The single-stranded DNA-binding protein of Pseudomonas poses a mixed chemical problem. Its site is a surface of strands and loops where lysines lie among acidic, hydroxyl-bearing and nonpolar side chains, so a partner must accommodate charge and hydrophobic surface at close quarters. Here the partner is an antibody Fv. All structures are predicted, and each outcome reflects a computed assessment of the interface, not a measurement.

Target sequence: MELKVEVEGIKKSGVSKSNTPYFILACYVVLPGVKHPQACDLFSDKALNPGTYDVPAAFSIKENRPHFELKLSEAKGSKIGQAA

Starting Fv: VH: EVQLVESGPALVKPTQTLTLTCSFSGFSLSDDDVGVSWIRQPPGKALEWLALIIDLDDDSYITYSSSLKTRLTISKDTSKSQVVLTMTNMDPVDTATYYCARGDADDAPDGFVPDLWGRGTLVTVSS VL: QPVLTQPPSASGTPGQRVTISCSGSSSNIDDRSVSWYQQVPGTAPKLLIYGNSKRESGVPDRFSGSKSATSASLAISGLQSEDEADYYCAASYLSGILYEVFGGGTKLTVL

A model of the two together, with the target as the first chain:
């Protein structure tokens, strides 16, 4: 399944222990059944420009609780003008 | 020399709030690409991660253990080189050695690696 | 309960090679970076391996790490008496949110 993620910008750009870039993105996530997008900061190995993305999400159980794992590396910009 | 030292009470009564301070030197949360984690270990038992804080210019990136998040608050004071953890409603099962550690991101997309640990502080929760 | 499973104990004699496994439930480990820690009783943990197979500075090259799709392994060659300790694997299980998980630990005895 996919979730819509609205990226507002980059809060932090950093360099990992192995000398690779990482980013903390200021985002809003659209959750099923929730009226308003929810603000959260997301860790990413890629810089995403401000915009709306469709992000694959996988369901899993961690510490005996349900979680959605967002695959930000597979994020795709939301298509505009796809309506017939 | 890079160091972290945990401080706080050795004895806490059930229901009280624990406040632990991590004082560090030799690195900067604001200038380096590192964060601070808290990890605990009950006597004779496994390590349990509690919380992470990374400095964002005007803000902080904070994550908590999902099972304990309603009881935990982590904050920073970058001018004092300190990170503070509070844990509410303490119970005898929370008796543990509490560690703070400097964390660094890994080359995997979501890794964060505590690569330098404080010596730990034992907190006993008892009447 | 821990998401990462380790054998509770391992043993070997000086000079032998010992491996310690770390497995995630389902496919959780294959996209994750795994790290390994040594904890000598009464001391703080020490990072040995990060990024699945990279040795931390100052760690002898007889310590090595590897990972397959379903498990990670720490190998100790040329086993020495000072290697007697508890060993923990750790991994982040979150994409987009930094979240650490430790394995249950393995007590290594040097006979």
């Amino acid at each position: 399944m996919e979730l819509k993620v609205e990226v507002e910008g980059i809060k932090k750009s950093g360099v990992s222990k192995s000398n690779t870039p990482y980013f903390i993105l200021a985002c809003y996530v659209v959750l099923p059944g929730v009226k308003h997008p929810q603000a959260c900061d997301l860790f990413s190995d890629k810089a995403l420009n401000p915009g709306t993305y469709d992000v694959p999400a996988a369901f899993s159980i961690k510490e005996n609780r349900p979680h959605f794992e967002l695959k930000l590396s597979e994020a795709k910009g939301s298509k505009i003008g796809q309506a017939a | 020399e890079v160091q972290l030292v945990e401080s706080g009470p050795a004895l806490v009564k059930p229901t009280q709030t624990l406040t632990l301070t991590c004082s560090f030197s030799g690195f900067s949360l604001s200038d380096d690409d590192v964060g601070v984690s808290w990890i605990r270990q009950p006597p004779g038992k496994a390590l349990e991660w509690l919380a992470l804080i990374i400095d964002l210019d005007d803000d902080s990136y904070i994550t908590y253990s999902s099972s304990l998040k309603t009881r935990l608050t982590i904050s920073k004071d970058t001018s004092k080189s300190q990170v503070v953890l509070t844990m509410t409603n303490m119970d005898p099962v929370d008796t543990a050695t509490y560690y703070c550690a400097r964390g660094d991101a890994d080359d995997a997309p979501d890794g964060f690696v505590p690569d330098l640990w404080g010596r730990g502080t034992l907190v006993t929760v008892s009447s | 309960q821990p998401v990462l499973t380790q054998p509770p104990s391992a043993s070997g004699t000086p000079g032998q090679r010992v491996t310690i496994s770390c497995s995630g439930s389902s496919s959780n480990i294959d996209d994750r970076s795994v790290s390994w820690y040594q904890q000598v009783p009464g001391t703080a943990p020490k990072l040995l391996i990060y990024g699945n197979s990279k040795r931390e500075s100052g760690v002898p090259d007889r310590f090595s790490g590897s990972k397959s799709a379903t498990s990670a392994s720490l190998a100790i060659s040329g086993l020495q008496s000072e290697d007697e300790a508890d060993y923990y694997c750790a991994a982040s299980y979150l994409s987009g949110i930094l979240y650490e998980v430790f394995g249950g630990g393995t007590k290594l005895t040097v006979l």

The prefixes H: and L: mark the antibody's heavy and light chains, each numbered sequentially; unprefixed residues belong to the target. Each mutant is built on and compared with the template, the best design so far.

In the starting model, H:Asp33, H:Asp59, H:Asp115 and L:Asp31 form salt bridges with Lys12, Lys11, Lys17 and Lys71, respectively. CDR-H2 covers Ile24, CDR-H3 lies along Ser16 to Ser18, and CDR-L3 meets Leu42 and Phe43.

## Mutant 1

H:Tyr61Phe, H:Asp104Tyr, L:Gly96Val and L:Leu98Phe together come out far behind in the prediction. In the template, H:Tyr61 rests on Ile24 and Asp41, H:Asp104 on Lys17 and L:Leu98 on Phe43, while L:Gly96 shares a backbone hydrogen bond with Phe43. Added bulk could crowd these contacts, but the mutant has no reliable pose to confirm it.

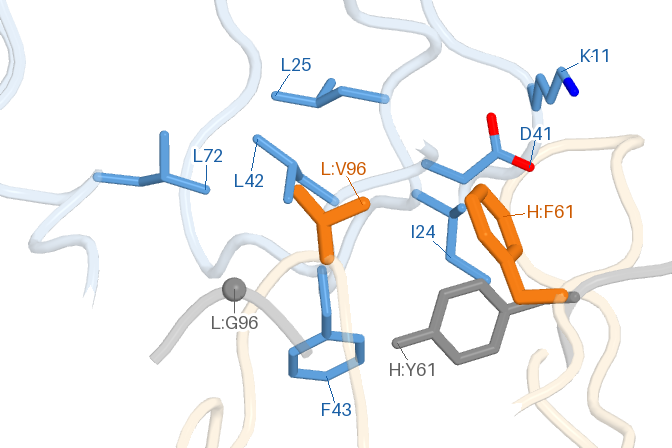
L:Gly96Val and H:Tyr61Phe overlaid on the template's pose near Ile24, Asp41 and Phe43, with old side chains gray, new ones orange and target residues blue. Here and below, any dashes link polar atoms that lie close in one sampled model; the discussion ignores those that don't recur across predictions.

## Mutant 2

With H:Asp33Asn, H:Ala105Leu and L:Ile97Arg, predicted affinity decreases. The mutations remove the charge paired with Lys12, enlarge a side chain beside Ser16 and Tyr22, and replace a nonpolar neighbor of Leu42 with a cation. The binding mode is too uncertain to say which matters.

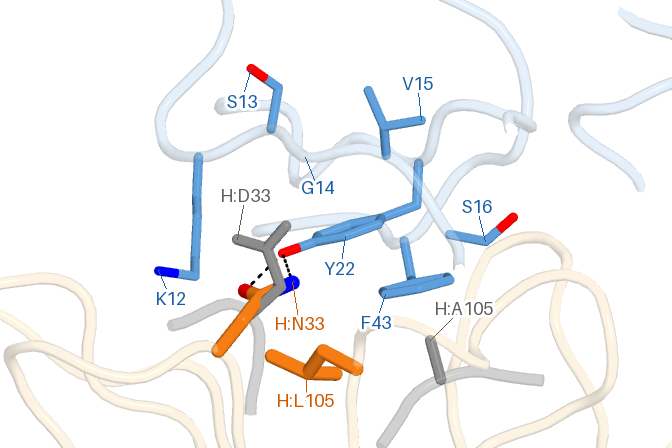
H:Asp33Asn and H:Ala105Leu with Lys12, Ser16 and Tyr22.

## Mutant 3

H:Asp32Ser, H:Ala108Asp and H:Val113Trp are predicted to destabilize the complex. None of the original residues touches the target consistently, and the mutant cannot be placed with confidence, so contacts offer no explanation.

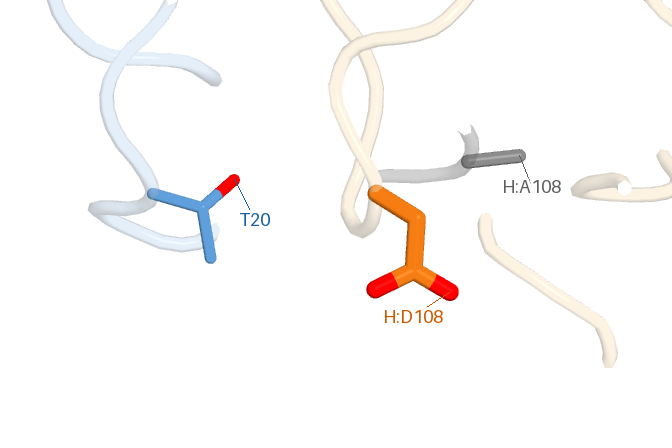
H:Ala108Asp with Thr20.

## Mutant 4

Combining H:Asp32Ser, H:Asp104Glu and H:Asp107Thr leaves predicted affinity essentially unchanged, and the template stays. H:Thr107 exchanges the aspartate's contact with Ser18 for hydrogen bonds to Thr20 and the Pro21 backbone, plus packing on Tyr22. H:Glu104 forms a salt bridge with Lys17, and the H:Ser32 backbone bonds to Lys12 and Tyr22. Loss of the bridge between H:Asp33 and Lys12 may offset these gains.

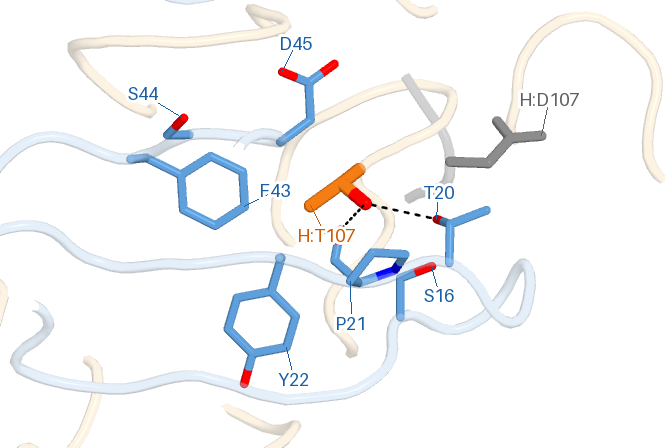
H:Asp107Thr with Thr20, Pro21 and Tyr22.

## Mutant 5

The modelled interaction gets stronger with H:Ala105Leu, H:Asp107Thr and H:Ala108Asp, and this mutant becomes the template. The leucine keeps alanine's backbone hydrogen bond with Lys17 and its contact with Tyr22, but trades Ser16 for Phe43. H:Thr107 again bonds to Thr20 and Pro21, and now packs against Tyr22, Phe43 and Asp45. H:Asp108 only grazes Ser18 and Thr20.

Covering both aromatic rings while satisfying nearby polar groups plausibly outweighs the loss of H:Asp33's bridge to Lys12. Each mutation has already appeared without a gain, so the combination seems to matter.

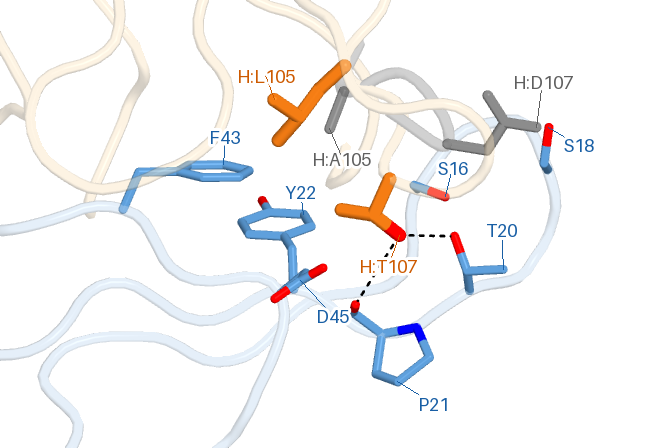
H:Ala105Leu and H:Asp107Thr with Thr20, Pro21, Tyr22 and Phe43.

## Mutant 6

For H:Asp32Glu, H:Asp33Gly, H:Thr107Ser and L:Ile97Val, the predicted effect is strongly negative. The CDR-H1 aspartates had touched Gly14, Ser16 and Tyr22, whereas L:Ile97 only brushed Leu42. Serine retains threonine's hydroxyl but lacks its methyl group, which could weaken aromatic packing. Without a dependable pose, that remains conjecture.

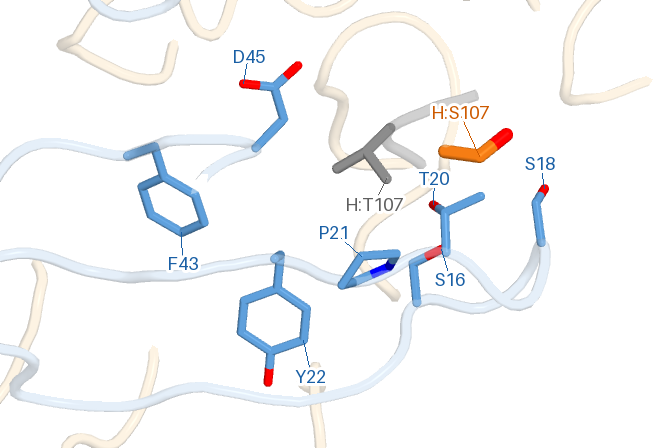
H:Thr107Ser with Thr20, Tyr22 and Phe43.

## Mutant 7

H:Leu105Ala, H:Thr107Gly and L:Leu94Phe weaken the modelled interaction. Alanine returns to Ser16 and Tyr22 but falls short of Phe43. Glycine replaces all of threonine's contacts with a backbone hydrogen bond to Ser18, and L:Phe94 scarcely reaches Phe43, on which the leucine had packed. Every mutation loosens contact with that ring, a likely reason for the decline.

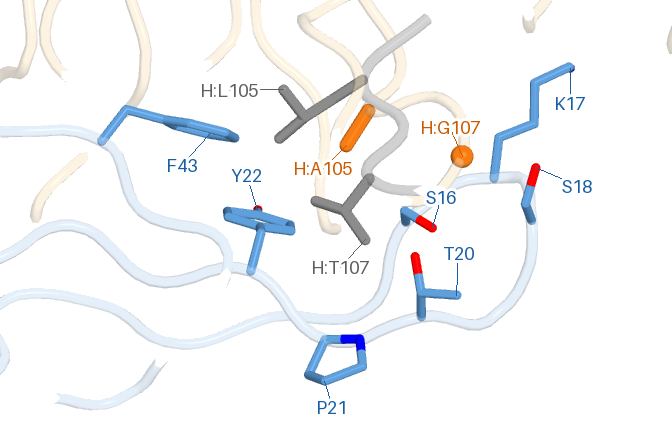
H:Thr107Gly and H:Leu105Ala with Ser18, Tyr22 and Phe43.

## Mutant 8

Predicted affinity decreases sharply with H:Asp33Glu, H:Asp55Ser and L:Ser95Ile. In the template, H:Asp33 touches Ser16, the H:Asp55 backbone bonds to Lys12, and L:Ser95 lies against Lys71 while bonding to the backbone of Leu72 and Ser73. Isoleucine has no hydroxyl for such bonds, although the mutant's placement is too doubtful to establish the cause.

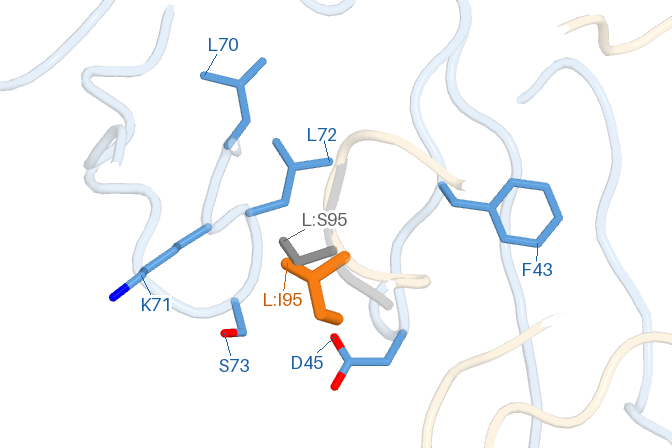
L:Ser95Ile with Lys71, Leu72 and Ser73.

## Mutant 9

The set H:Asp32Asn, H:Asp115Asn, L:Leu94Phe and L:Gly96Leu comes out behind in the prediction. L:Leu96 gains packing on Leu42 and Leu70 but forfeits glycine's backbone bond with Phe43, and L:Phe94 loses contact with that residue. H:Asn32 bonds to Val15 instead of Tyr22, while position H:115 remains marginal to Lys17. The new packing apparently fails to repay what CDR-L3 surrenders at Phe43.

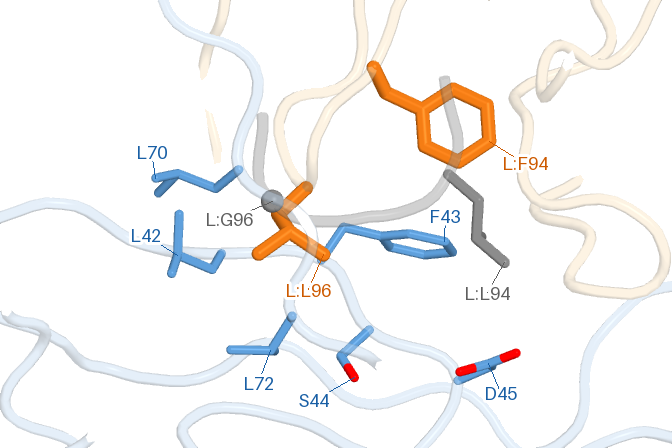
L:Gly96Leu and L:Leu94Phe with Leu42, Phe43 and Leu70.

## Mutant 10

H:Asp32Lys, H:Leu56Ile, H:Tyr61Phe and L:Tyr99Trp are predicted to destabilize the complex severely. H:Leu56 had fitted against Lys11, Lys12 and Ile24, H:Tyr61 against Ile24 and Asp41, and L:Tyr99 against His67. A lysine introduced near Lys12 could be repelled, and altered shapes could spoil the packing, but no trustworthy pose distinguishes these possibilities.

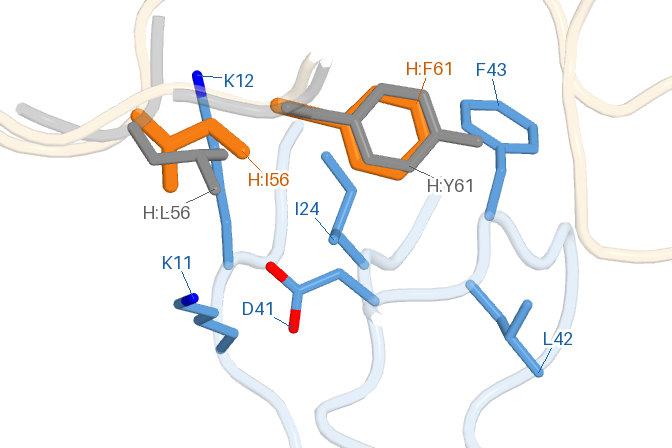
H:Leu56Ile and H:Tyr61Phe overlaid on the template's pose near Lys11, Lys12, Ile24 and Asp41.

## Mutant 11

With H:Thr107Val, L:Ser95Lys and L:Gly96Ser, the modelled interaction gets much weaker. Valine mimics threonine's shape but lacks the hydroxyl for bonding to Thr20 and Pro21. L:Lys95 puts a positive charge where serine met Lys71, and L:Ser96 may constrain the backbone that bonds to Phe43. These are inferences from the template, since the mutant's pose is unresolved.

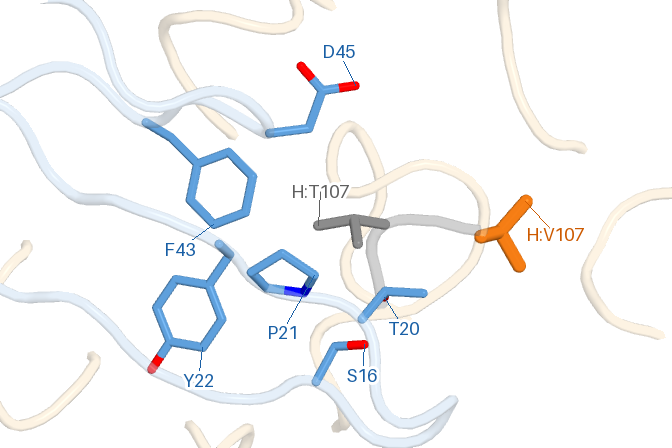
H:Thr107Val overlaid on the template's pose near Thr20, Pro21 and Tyr22.

## Mutant 12

H:Asp32Ser, H:Val113Trp, L:Arg32Tyr and L:Ile97Arg come out far ahead in the prediction and are all carried into the new template. H:Ser32 gives up Gly14 and Tyr22 for a backbone bond to Lys12, while neighboring H:Asp33 shifts from Ser16 to pack on Val15 and Tyr22 and hydrogen bond to the latter. L:Tyr32 replaces arginine's salt bridge to Glu69 with a hydrogen bond. H:Trp113 merely skims Lys17, and L:Arg97 has no persistent contact.

A better-seated CDR-H1 may contribute, but the contacts hardly explain so large a gain. Only L:Arg32Tyr has not already appeared in a losing mutant, yet it is never tested alone.

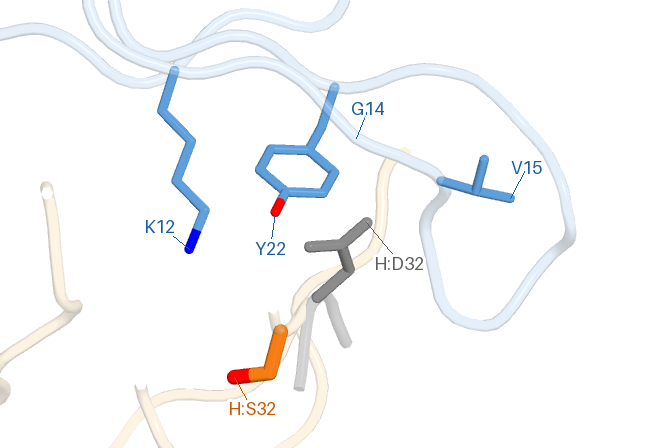
H:Asp32Ser with Lys12, Gly14, Val15 and Tyr22.

## Mutant 13

The predicted effect of H:Asp33Asn, H:Asp104Glu and L:Glu100Ala is negative. Glutamate preserves the salt bridge that H:Asp104 now makes with Lys17, and position L:100 has no regular contact before or after. H:Asn33, however, leaves Val15 and Tyr22 for Ser16, while H:Ser32 releases Lys12 and H:Ile54 releases Ile24. This rearrangement is a plausible source of the loss.

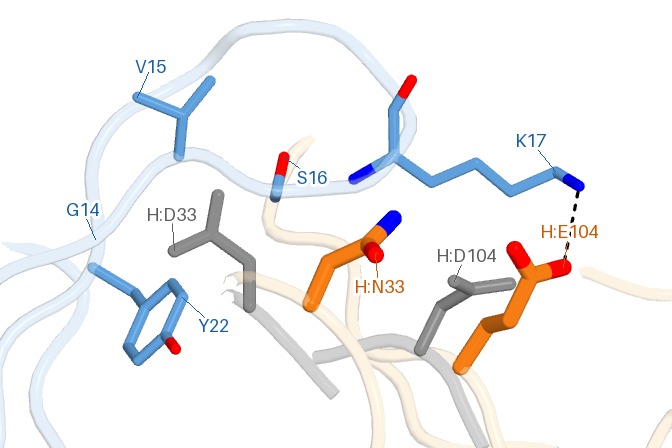
H:Asp33Asn and H:Asp104Glu with Val15, Ser16, Lys17 and Tyr22.

## Mutant 14

H:Asp106Asn, H:Thr107Ile, L:Asp31Ser and L:Tyr32Arg bring a large decrease in predicted affinity. H:Asn106 exchanges aspartate's hydrogen bonds to Ser16 and Ser18 for a bond to Thr20. H:Ile107 packs on Phe43, Ser44 and Asp45 but loses threonine's hydrogen bonds and its contact with Tyr22. L:Arg32 regains the bridge to Glu69, while L:Ser31 abandons the bridge to Lys71. Disruption of CDR-H3's polar network probably contributes.

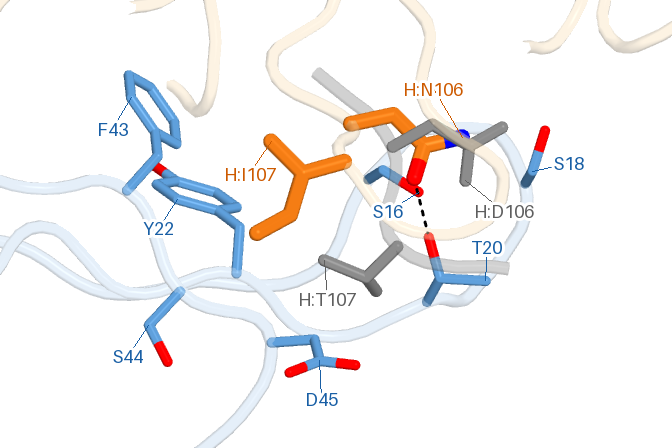
H:Thr107Ile and H:Asp106Asn with Ser16, Ser18, Thr20, Tyr22 and Phe43.

## Mutant 15

H:Asp33Asn, H:Leu56Ala and H:Ser60Gly make the modelled interaction weaker. H:Asn33 again leaves Val15 and Tyr22, this time for Ser16 and Lys17. H:Ala56 keeps Lys12 but no longer reaches Lys11 or Ile24, and H:Gly60 loses a faint contact with Asp41. H:Asp59's bridge to Lys11 also disappears, suggesting that both CDR-H1 and CDR-H2 sit less well.

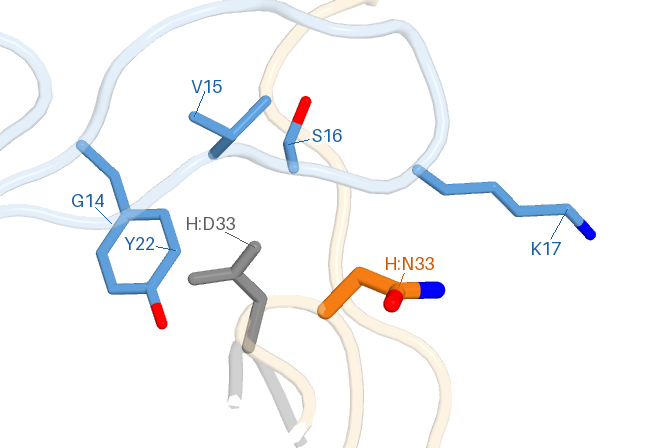
H:Asp33Asn with Val15, Ser16, Lys17 and Tyr22.

## What the target asks of a binder

Mutant 12, which includes the mutations of mutant 5, is the best design overall. It comes out far ahead of the starting Fv in the prediction, with a moderately confident interface.

Final Fv: VH: EVQLVESGPALVKPTQTLTLTCSFSGFSLSDSDVGVSWIRQPPGKALEWLALIIDLDDDSYITYSSSLKTRLTISKDTSKSQVVLTMTNMDPVDTATYYCARGDLDTDPDGFWPDLWGRGTLVTVSS VL: QPVLTQPPSASGTPGQRVTISCSGSSSNIDDYSVSWYQQVPGTAPKLLIYGNSKRESGVPDRFSGSKSATSASLAISGLQSEDEADYYCAASYLSGRLYEVFGGGTKLTVL

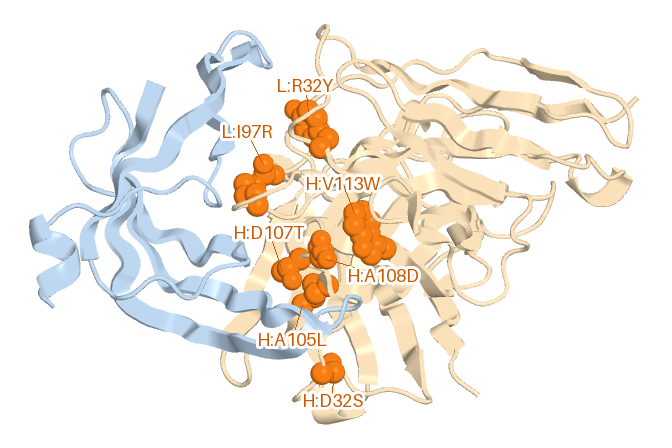
The final complex, with the target pale blue, the Fv pale orange and side chains that differ from the start as orange spheres.

Because mutations always come in groups, preferences at single positions are inferences. The predictions favor a CDR-H3 that covers Tyr22 and Phe43 while bonding to the segment from Ser16 to Pro21. Leucine at H:105 supplies nonpolar reach, aspartate at H:106 accepts hydrogen bonds, and threonine at H:107 offers both a hydroxyl and a methyl group.

Around this center, they favor acids at H:59, H:104, L:31 and L:56 facing Lys11, Lys17 and Lys71, with H:Leu56 and H:Tyr61 covering Ile24. Serine at H:32 beside aspartate at H:33 suits the strands around Lys12 and Tyr22, and a neutral tyrosine at L:32 suffices for Glu69. CDR-L3 fares best with the small L:Ser95 and L:Gly96 bonding to the target's backbone.

The changes to avoid, as far as the predictions show, are replacing H:Asp33 or H:Thr107, enlarging L:95 or L:96, and giving up contact with Phe43 or Ile24.